# Fitting a minibinder to a Shewanella Hpt domain

This site on an Hpt domain-containing protein from Shewanella mixes greasy side chains with small polar residues and carboxylates. The chemical problem is to cover the nonpolar surface without stripping water from charges that have no partner.

Target sequence: MTSPQDATPGIDIDQALARVGGNRALLHAVLGTFHESYQGLNERLHRLAEADDWESLRVLCHTLKGSSANVGAMRLSHSAGEVESQIKKGYLPVPAVLLHECLAAWDELSPTVAKLLASTEQQETYCVTATELVLRLAKLLTLIDTDLAAADSEFLALRQAQVPEKFQSDFSLFIKQFDAFDMPGAKVSLNRMLGRTSDE

Starting minibinder, 88 residues: SSDDEARIQRLLDALLEAVENLDKEGEEPVRKALVRFLAESKGKTVASGSIRRIISLLEEKASRQSNMVVVYRLKKKIKVLREVLASQ

Here is the predicted structure of the unmutated complex.
């Protein structure tokens, strides 16, 4: 009856994942960037409102509205939009209740994002079957030669994967080689895992 | 001089393109050229100023951008530029 999965207060994680095309590693990089970009948000909101700096507050809320929606944080997006709207209409000072709702939305969202980022690194690992791994490594080998930005996205998706034991040594070496931009070495390690070492 | 500024901007454009494309082999000679300019007293002033100006522009773009994938990529470029400055 009780779900074993925790709710994600303040964020629609399925919507966020859809926006990055199902790429969980890219989603986590994007969430990390979002969290870093808005560290200290409540202090910034308080300071701007206390200083009656409504134009800076409007600009912040305009961007916050869009970036929050981009990561599936719709309560924060809506509340930032309400503050922006009041300022654009000239209803100043912004009503305290609207500012408090924006602060509360951030207070709900911030620990949720921090928890999602921590659990990816410490508790949940992406387990990959041998068949799935081989398909994804073959794709990555092609992308290294044709589209390095796509190769980086695919690499990020695989970087935290738990792989079958028979690939563990070569996979760990591949991760190190890709991180160091040793593309010749990375391609050798990929070919070994793909079973393509017979003099290609 | 304006020739030095044009050379630095071409090198910076090449570096940032290499970072965007994950092209480490293309990045390395450009990094070395920029670090050499930073080591010379005349080139250091011009290169450092150009790099700091670009970092400020990228930071401003990132602060106004709502697409968080774009922000992520801008911050990767900023990180590489800060590493070049720190290599002094």
């Amino acid at each position: 009856m009780t779900s074993p999965q925790d709710a994600t207060p303040g964020i629609d994680i399925d919507q966020a994942l859809a926006r990055v095309g199902g790429n969980r590693a890219l989603l986590h990089a994007v969430l990390g960037t979002f969290h870093e970009s808005y560290q200290g948000l409540n202090e910034r909101l308080h300071r701007l409102a206390e200083a009656d700096d409504w134009e800076s507050l409007r600009v912040l809320c305009h961007t916050l509205k869009g970036s929050s929606a981009n990561v599936g944080a719709m309560r924060l997006s809506h509340s930032a939009g309400e503050v922006e709207s009041q300022i654009k209409k000239g209803y100043l000072p912004v009503p305290a209740v609207l500012l408090h709702e924006c602060l509360a939305a951030w207070d709900e969202l911030s620990p949720t994002v921090a928890k999602l980022l921590a659990s990816t690194e410490q508790q949940e690992t992406y387990c990959v079957t041998a068949t799935e791994l081989v398909l994804r490594l073959a794709k990555l080998l092609t992308l290294i030669d044709t589209d390095l930005a796509a190769a980086d996205s695919e690499f990020l998706a695989l970087r935290q994967a738990q792989v079958p034991e028979k690939f563990q040594s070569d996979f760990s070496l591949f991760i190190k080689q890709f991180d160091a931009f040793d593309m010749p070495g990375a391609k050798v390690s990929l070919n070994r895992m793909l079973g393509r070492t017979s003099d290609e | 001089s304006s020739d030095d500024e044009a050379r630095i901007q071409r090198l910076l454009d090449a570096l940032l393109e290499a970072v965007e494309n994950l092209d480490k082999e293309g990045e390395e000679p450009v990094r070395k050229a920029l670090v050499r300019f930073l080591a010379e007293s005349k080139g250091k002033t011009v290169a450092s100023g150009s790099i700091r100006r670009i970092i400020s522009l990228l930071e401003e773009k990132a602060s106004r951008q709502s697409n968080m994938v774009v922000v992520y990529r801008l911050k990767k470029k900023i990180k590489v530029l800060r590493e070049v400055l720190a290599s002094q």

Every structure and binding effect here is computed, not measured. Each mutant is built on the best design so far, the incumbent, and compared with it. Edited residues are always the binder's.

## Helices 4 and 2

The first mutant takes Tyr72 to Ile in helix 4, where the ring rests on target Ala29 and Thr33. Per the model, this probably impairs recognition of the target. No reliable binding arrangement emerges, perhaps because a short, branched side chain cannot replace the ring's broad face.

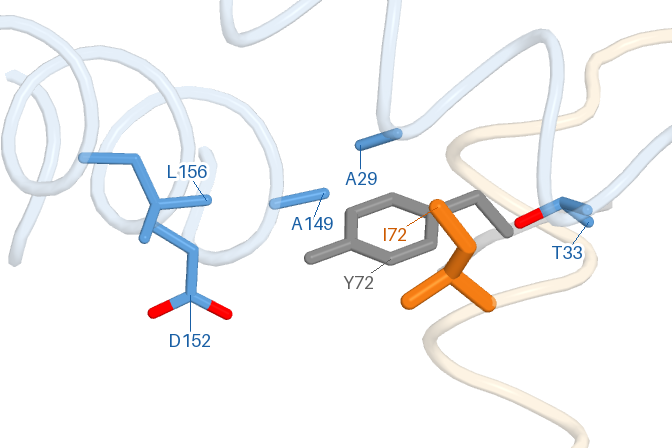
Tyr72 to Ile, with the old side chain gray, the new one orange and target residues, including Ala29 and Thr33, blue. In every panel, a dashed line is a polar contact in that particular model; a bond that most other predictions lack is treated as absent in the text.

Arg31 to Tyr replaces a helix 2 residue with no lasting target contact. Predicted affinity increases greatly, and this mutant becomes the incumbent. The ring lies against target Leu148 and Phe181, and binder Leu34 and Val35 also reach Phe181. The added nonpolar burial likely outweighs bringing binder Glu28 near the like charge of target Asp147.

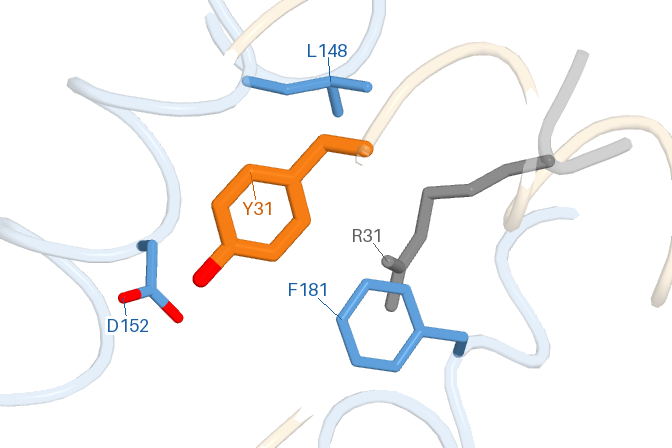
Arg31 to Tyr near target Leu148 and Phe181, with the old binder laid onto the new pose.

Next door, Lys32 to Arg alters a side chain that leans on target Leu148. The modelled association is weaker than the incumbent's. Arginine finds no steady partner, while binder Tyr31 loses target Leu148 and binder Leu34 loses target Phe181. Keeping the charge is apparently not enough here.

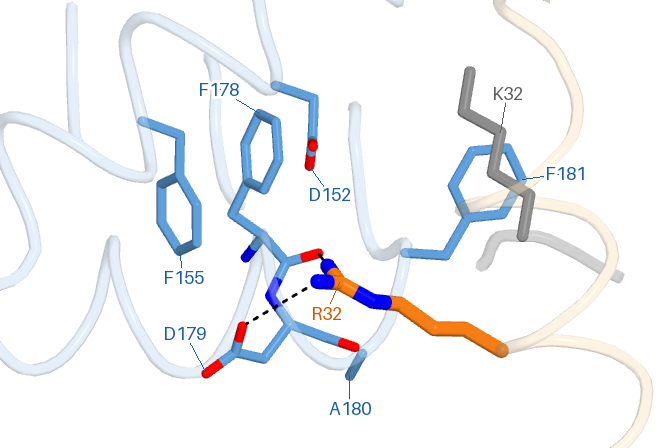
Lys32 to Arg, with target residues including Phe178 and Phe181 and the old binder laid onto the new pose.

Arg73 to Met removes a helix 4 salt bridge to target Asp152 and a hydrogen bond to target Ser153. The prediction classes it as affinity-lowering. Methionine makes no persistent contact, plausibly because it can replace neither polar interaction.

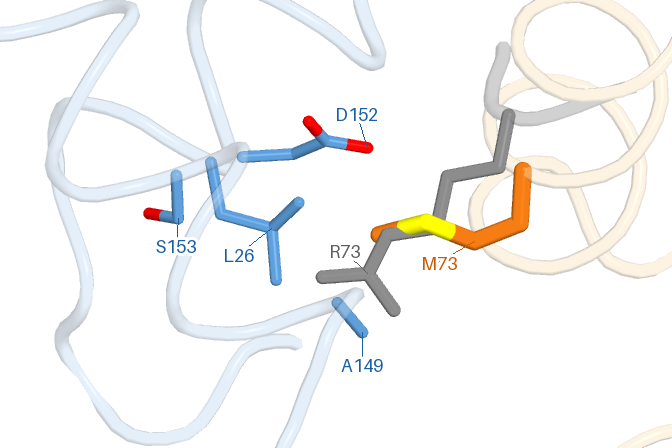
Arg73 to Met beside target Asp152 and Ser153.

## The helices and their neighbouring loops

One mutant combines Lys42 to Ser, Tyr72 to Arg and Lys76 to Gly. Loop residue Lys42 pairs with target Asp182, and Tyr72 now covers target Leu26, Ala29, Thr33 and Leu156. Lys76, in helix 4, pairs with target Asp152 and touches target Phe181. My read of the prediction: probably a large loss in affinity. The binder cannot be placed reliably. Lost salt bridges, the missing ring and a helix-loosening glycine could each contribute.

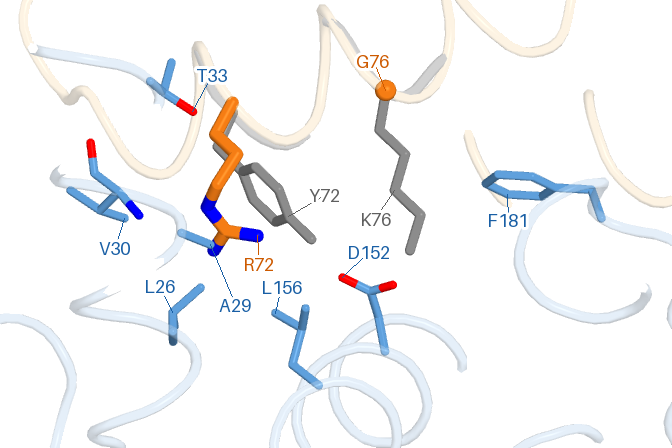
Tyr72 to Arg and Lys76 to Gly, laid onto the earlier pose near target Thr33, Asp152 and Phe181.

Another combines Lys32 to Met, Lys42 to His and Tyr72 to Ala, whose old side chains meet target Leu148, Asp182 and the patch around Ala29, respectively. The set is expected to weaken binding sharply. No convincing complex forms. I suspect the missing ring, but the effects cannot be separated.

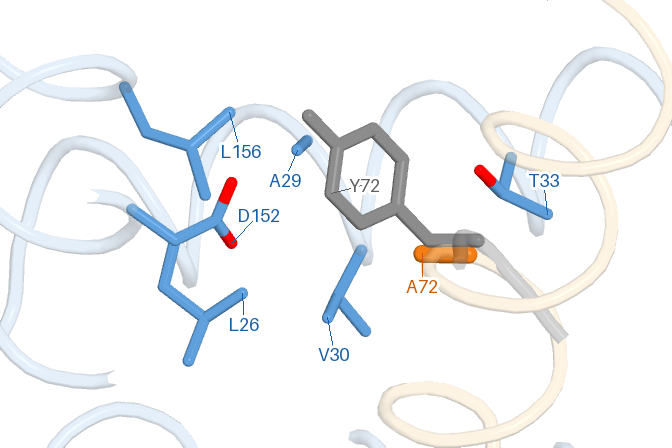
Tyr72 to Ala among target Leu26, Ala29, Thr33 and Leu156.

Lys32 to Ala, alone, trims the side chain lying on target Leu148. Per the model, recognition probably suffers. Alanine has no stable contact, and binder Tyr31 and Leu34 lose the same packing as with arginine, suggesting that lysine helps seat helix 2 in this incumbent.

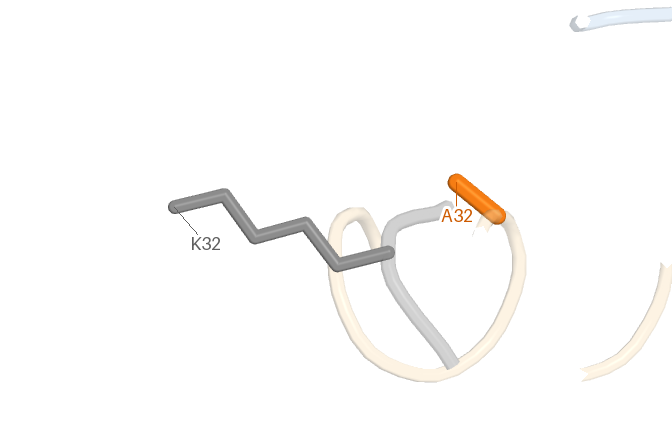
Lys32 to Ala, with the old binder laid onto the new pose and no target residue close enough to draw.

Met68 to Asn changes a helix 4 residue nestled among target Val30, Thr33, Phe34, Ser67, Asn70 and Val71, with a backbone hydrogen bond to that Asn70. Computed affinity drops steeply. No dependable pose remains, probably because a short polar amide suits this largely nonpolar pocket poorly.

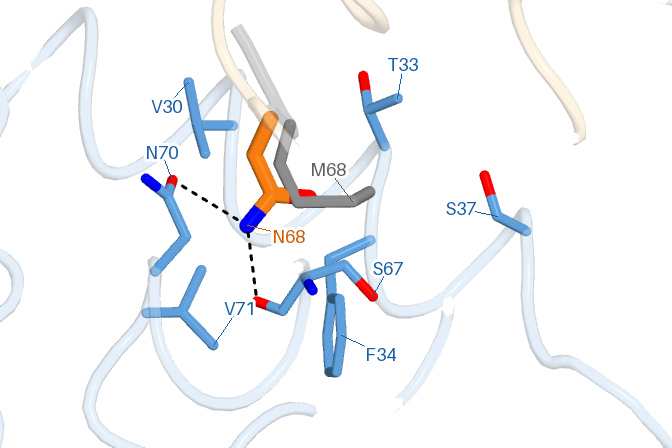
Met68 to Asn among target Val30, Phe34, Asn70 and Val71.

Gln65 to Phe edits a loop residue that only grazes target Thr63. The predicted association is much weaker than the incumbent's. Phenylalanine grazes the same residue, yet helix 2 loses packing on target Phe181 and Met183. The local contacts don't explain why.

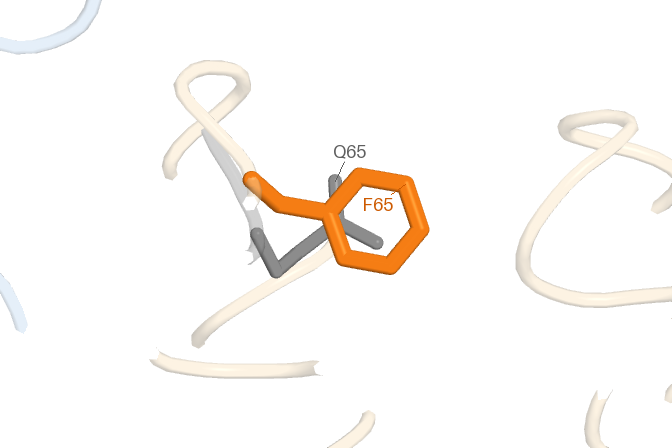
Gln65 to Phe, with no target residue close enough to draw.

Tyr72 to Val replaces the ring spanning target Leu26, Ala29, Thr33 and Leu156. The prediction marks it as strongly affinity-lowering. Valine touches target Ala29, Val30 and Thr33 but neither leucine, the binder shifts, and its Tyr31 loses target Leu148 and Phe181. The reach of the ring at 72 may help position both helices.

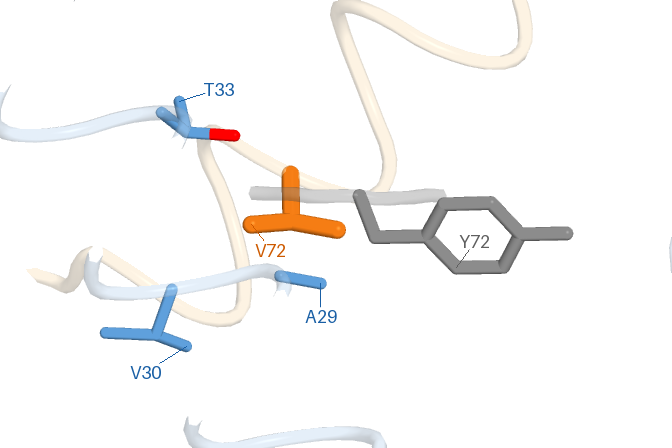
Tyr72 to Val near target Ala29, Val30 and Thr33, with the old binder laid onto the new pose.

## Around target Phe181

Leu38 to Ala shortens a helix 2 side chain resting on target Phe181. I read the prediction as a probable gain in affinity, and this is the new incumbent. Alanine only brushes target Ala180 and Phe181. Elsewhere, binder Tyr31 gains target Ala149, binder Lys75 pairs with target Glu36, and binder Lys77 reaches target Phe181, although some packing and the binder's Arg73 salt bridge are lost. The benefit may come from neighbours settling differently.

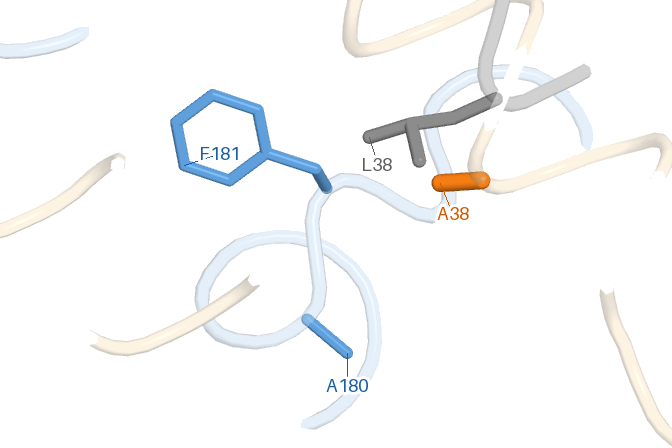
Leu38 to Ala beside target Ala180 and Phe181.

Tyr31 to Arg, Leu34 to Ile and Ala38 to Leu come together. All three old residues meet target Phe181, the alanine only faintly, and Tyr31 also covers target Leu148 and Ala149. The combination is expected to weaken binding greatly. The binder moves, and none of the new side chains holds a contact. Losing Tyr31 is a plausible cause, given its earlier effect alone, but this mutant doesn't isolate it.

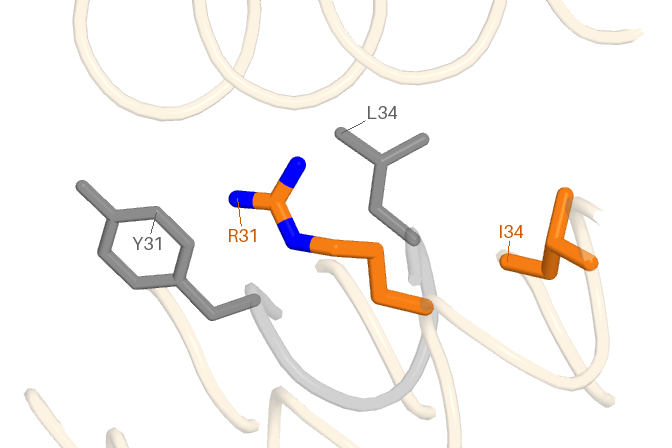
Tyr31 to Arg and Leu34 to Ile, with the old binder laid onto the new pose and no target residue close enough to draw.

## From the Met68 pocket across the interface

Met68 to Tyr puts a ring where methionine touches target Thr33, Phe34, Ser67, Asn70 and Val71. Per the model, recognition is probably about unchanged, so the incumbent stays. Tyrosine keeps the backbone hydrogen bond, trades packing on target Asn70 and Val71 for target Ser37 and Tyr38, and hydrogen-bonds to that serine. Binder Lys75 loses its salt bridge, so gains and losses may cancel.

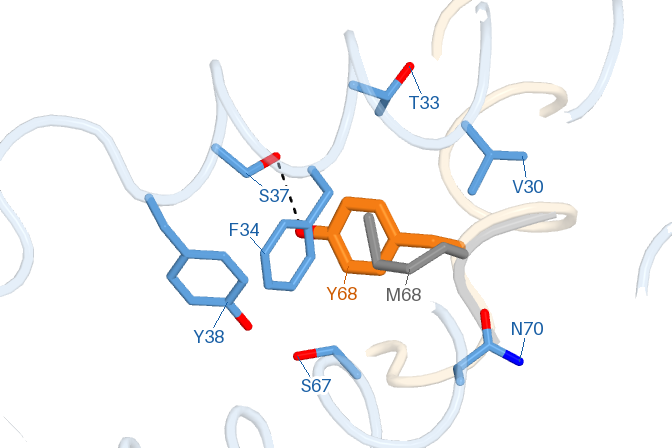
Met68 to Tyr among target Phe34, Ser37 and Tyr38.

Val69 to Ile enlarges a helix 4 residue lying on target Leu26 and Val30. Predicted affinity is roughly maintained, and the edit is not kept. Isoleucine also reaches target Val20, presumably burying too little extra surface to matter.

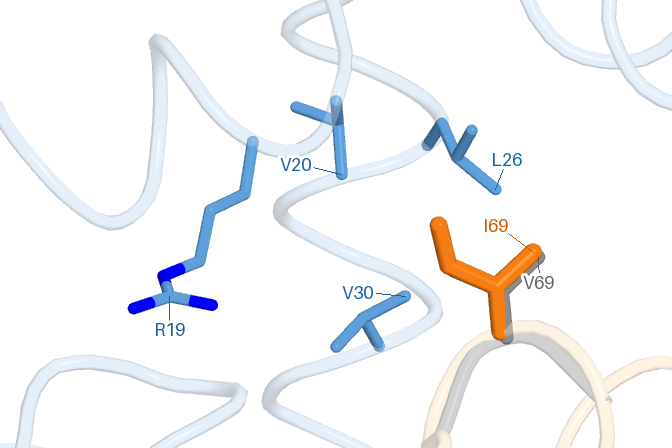
Val69 to Ile near target Val20, Leu26 and Val30.

Another mutant joins Lys32 to Arg, Ala38 to Leu and Lys77 to His. Beforehand, Lys32 skims target Leu148, Ala38 skims target Ala180 and Phe181, and Lys77 in helix 4 lies on that same Phe181. The modelled association is stronger than the incumbent's, and all three edits are kept. Arg32 hydrogen-bonds to the backbone of target Asp145, Leu38 and His77 sit against target Phe181, and binder Val80 gains target Ala180. Arg32 and Leu38 were each the poorer option in earlier single comparisons, so context probably matters, and no one edit can take the credit.

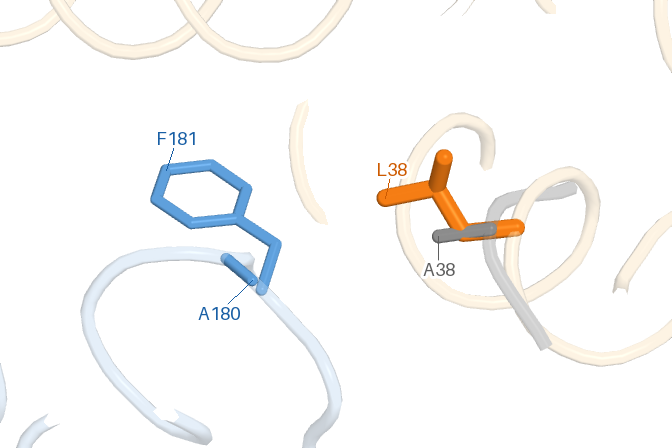
Ala38 to Leu beside target Ala180 and Phe181.

## The whole interface

That mutant is the best overall, predicted to bind far better than the start. It carries Arg31 to Tyr, Lys32 to Arg and Lys77 to His, with position 38 back at leucine.

Final sequence: SSDDEARIQRLLDALLEAVENLDKEGEEPVYRALVRFLAESKGKTVASGSIRRIISLLEEKASRQSNMVVVYRLKKHIKVLREVLASQ

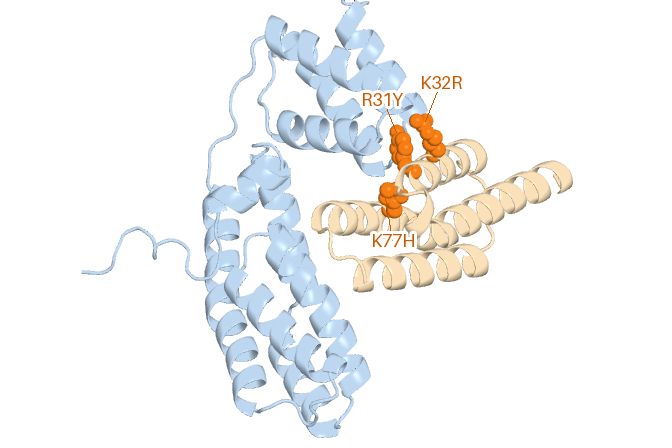
The final complex, with the target pale blue, the binder pale orange and side chains that differ from the start as orange spheres.

The predictions favor two anchored patches. On binder helix 4, they favor tyrosine at 72 over target Ala29 and Thr33, and a large, mostly nonpolar residue at 68, either Met or Tyr. Val and Ile both serve at 69. On helix 2, they favor tyrosine at 31 against target Leu148 and Phe181, with binder Leu34, Leu38, His77 and Val80 also gathered around that phenylalanine. Binder Lys75 and Lys76 supply positive partners for target Glu36 and Asp152, though neither is tested alone.

The predictions argue against small aliphatic residues at 72, a short polar one at 68, Phe at 65, Ala at 32 and Met in place of Arg73. Arginine at 32 and side-chain size at 38 are best judged together with their neighbours.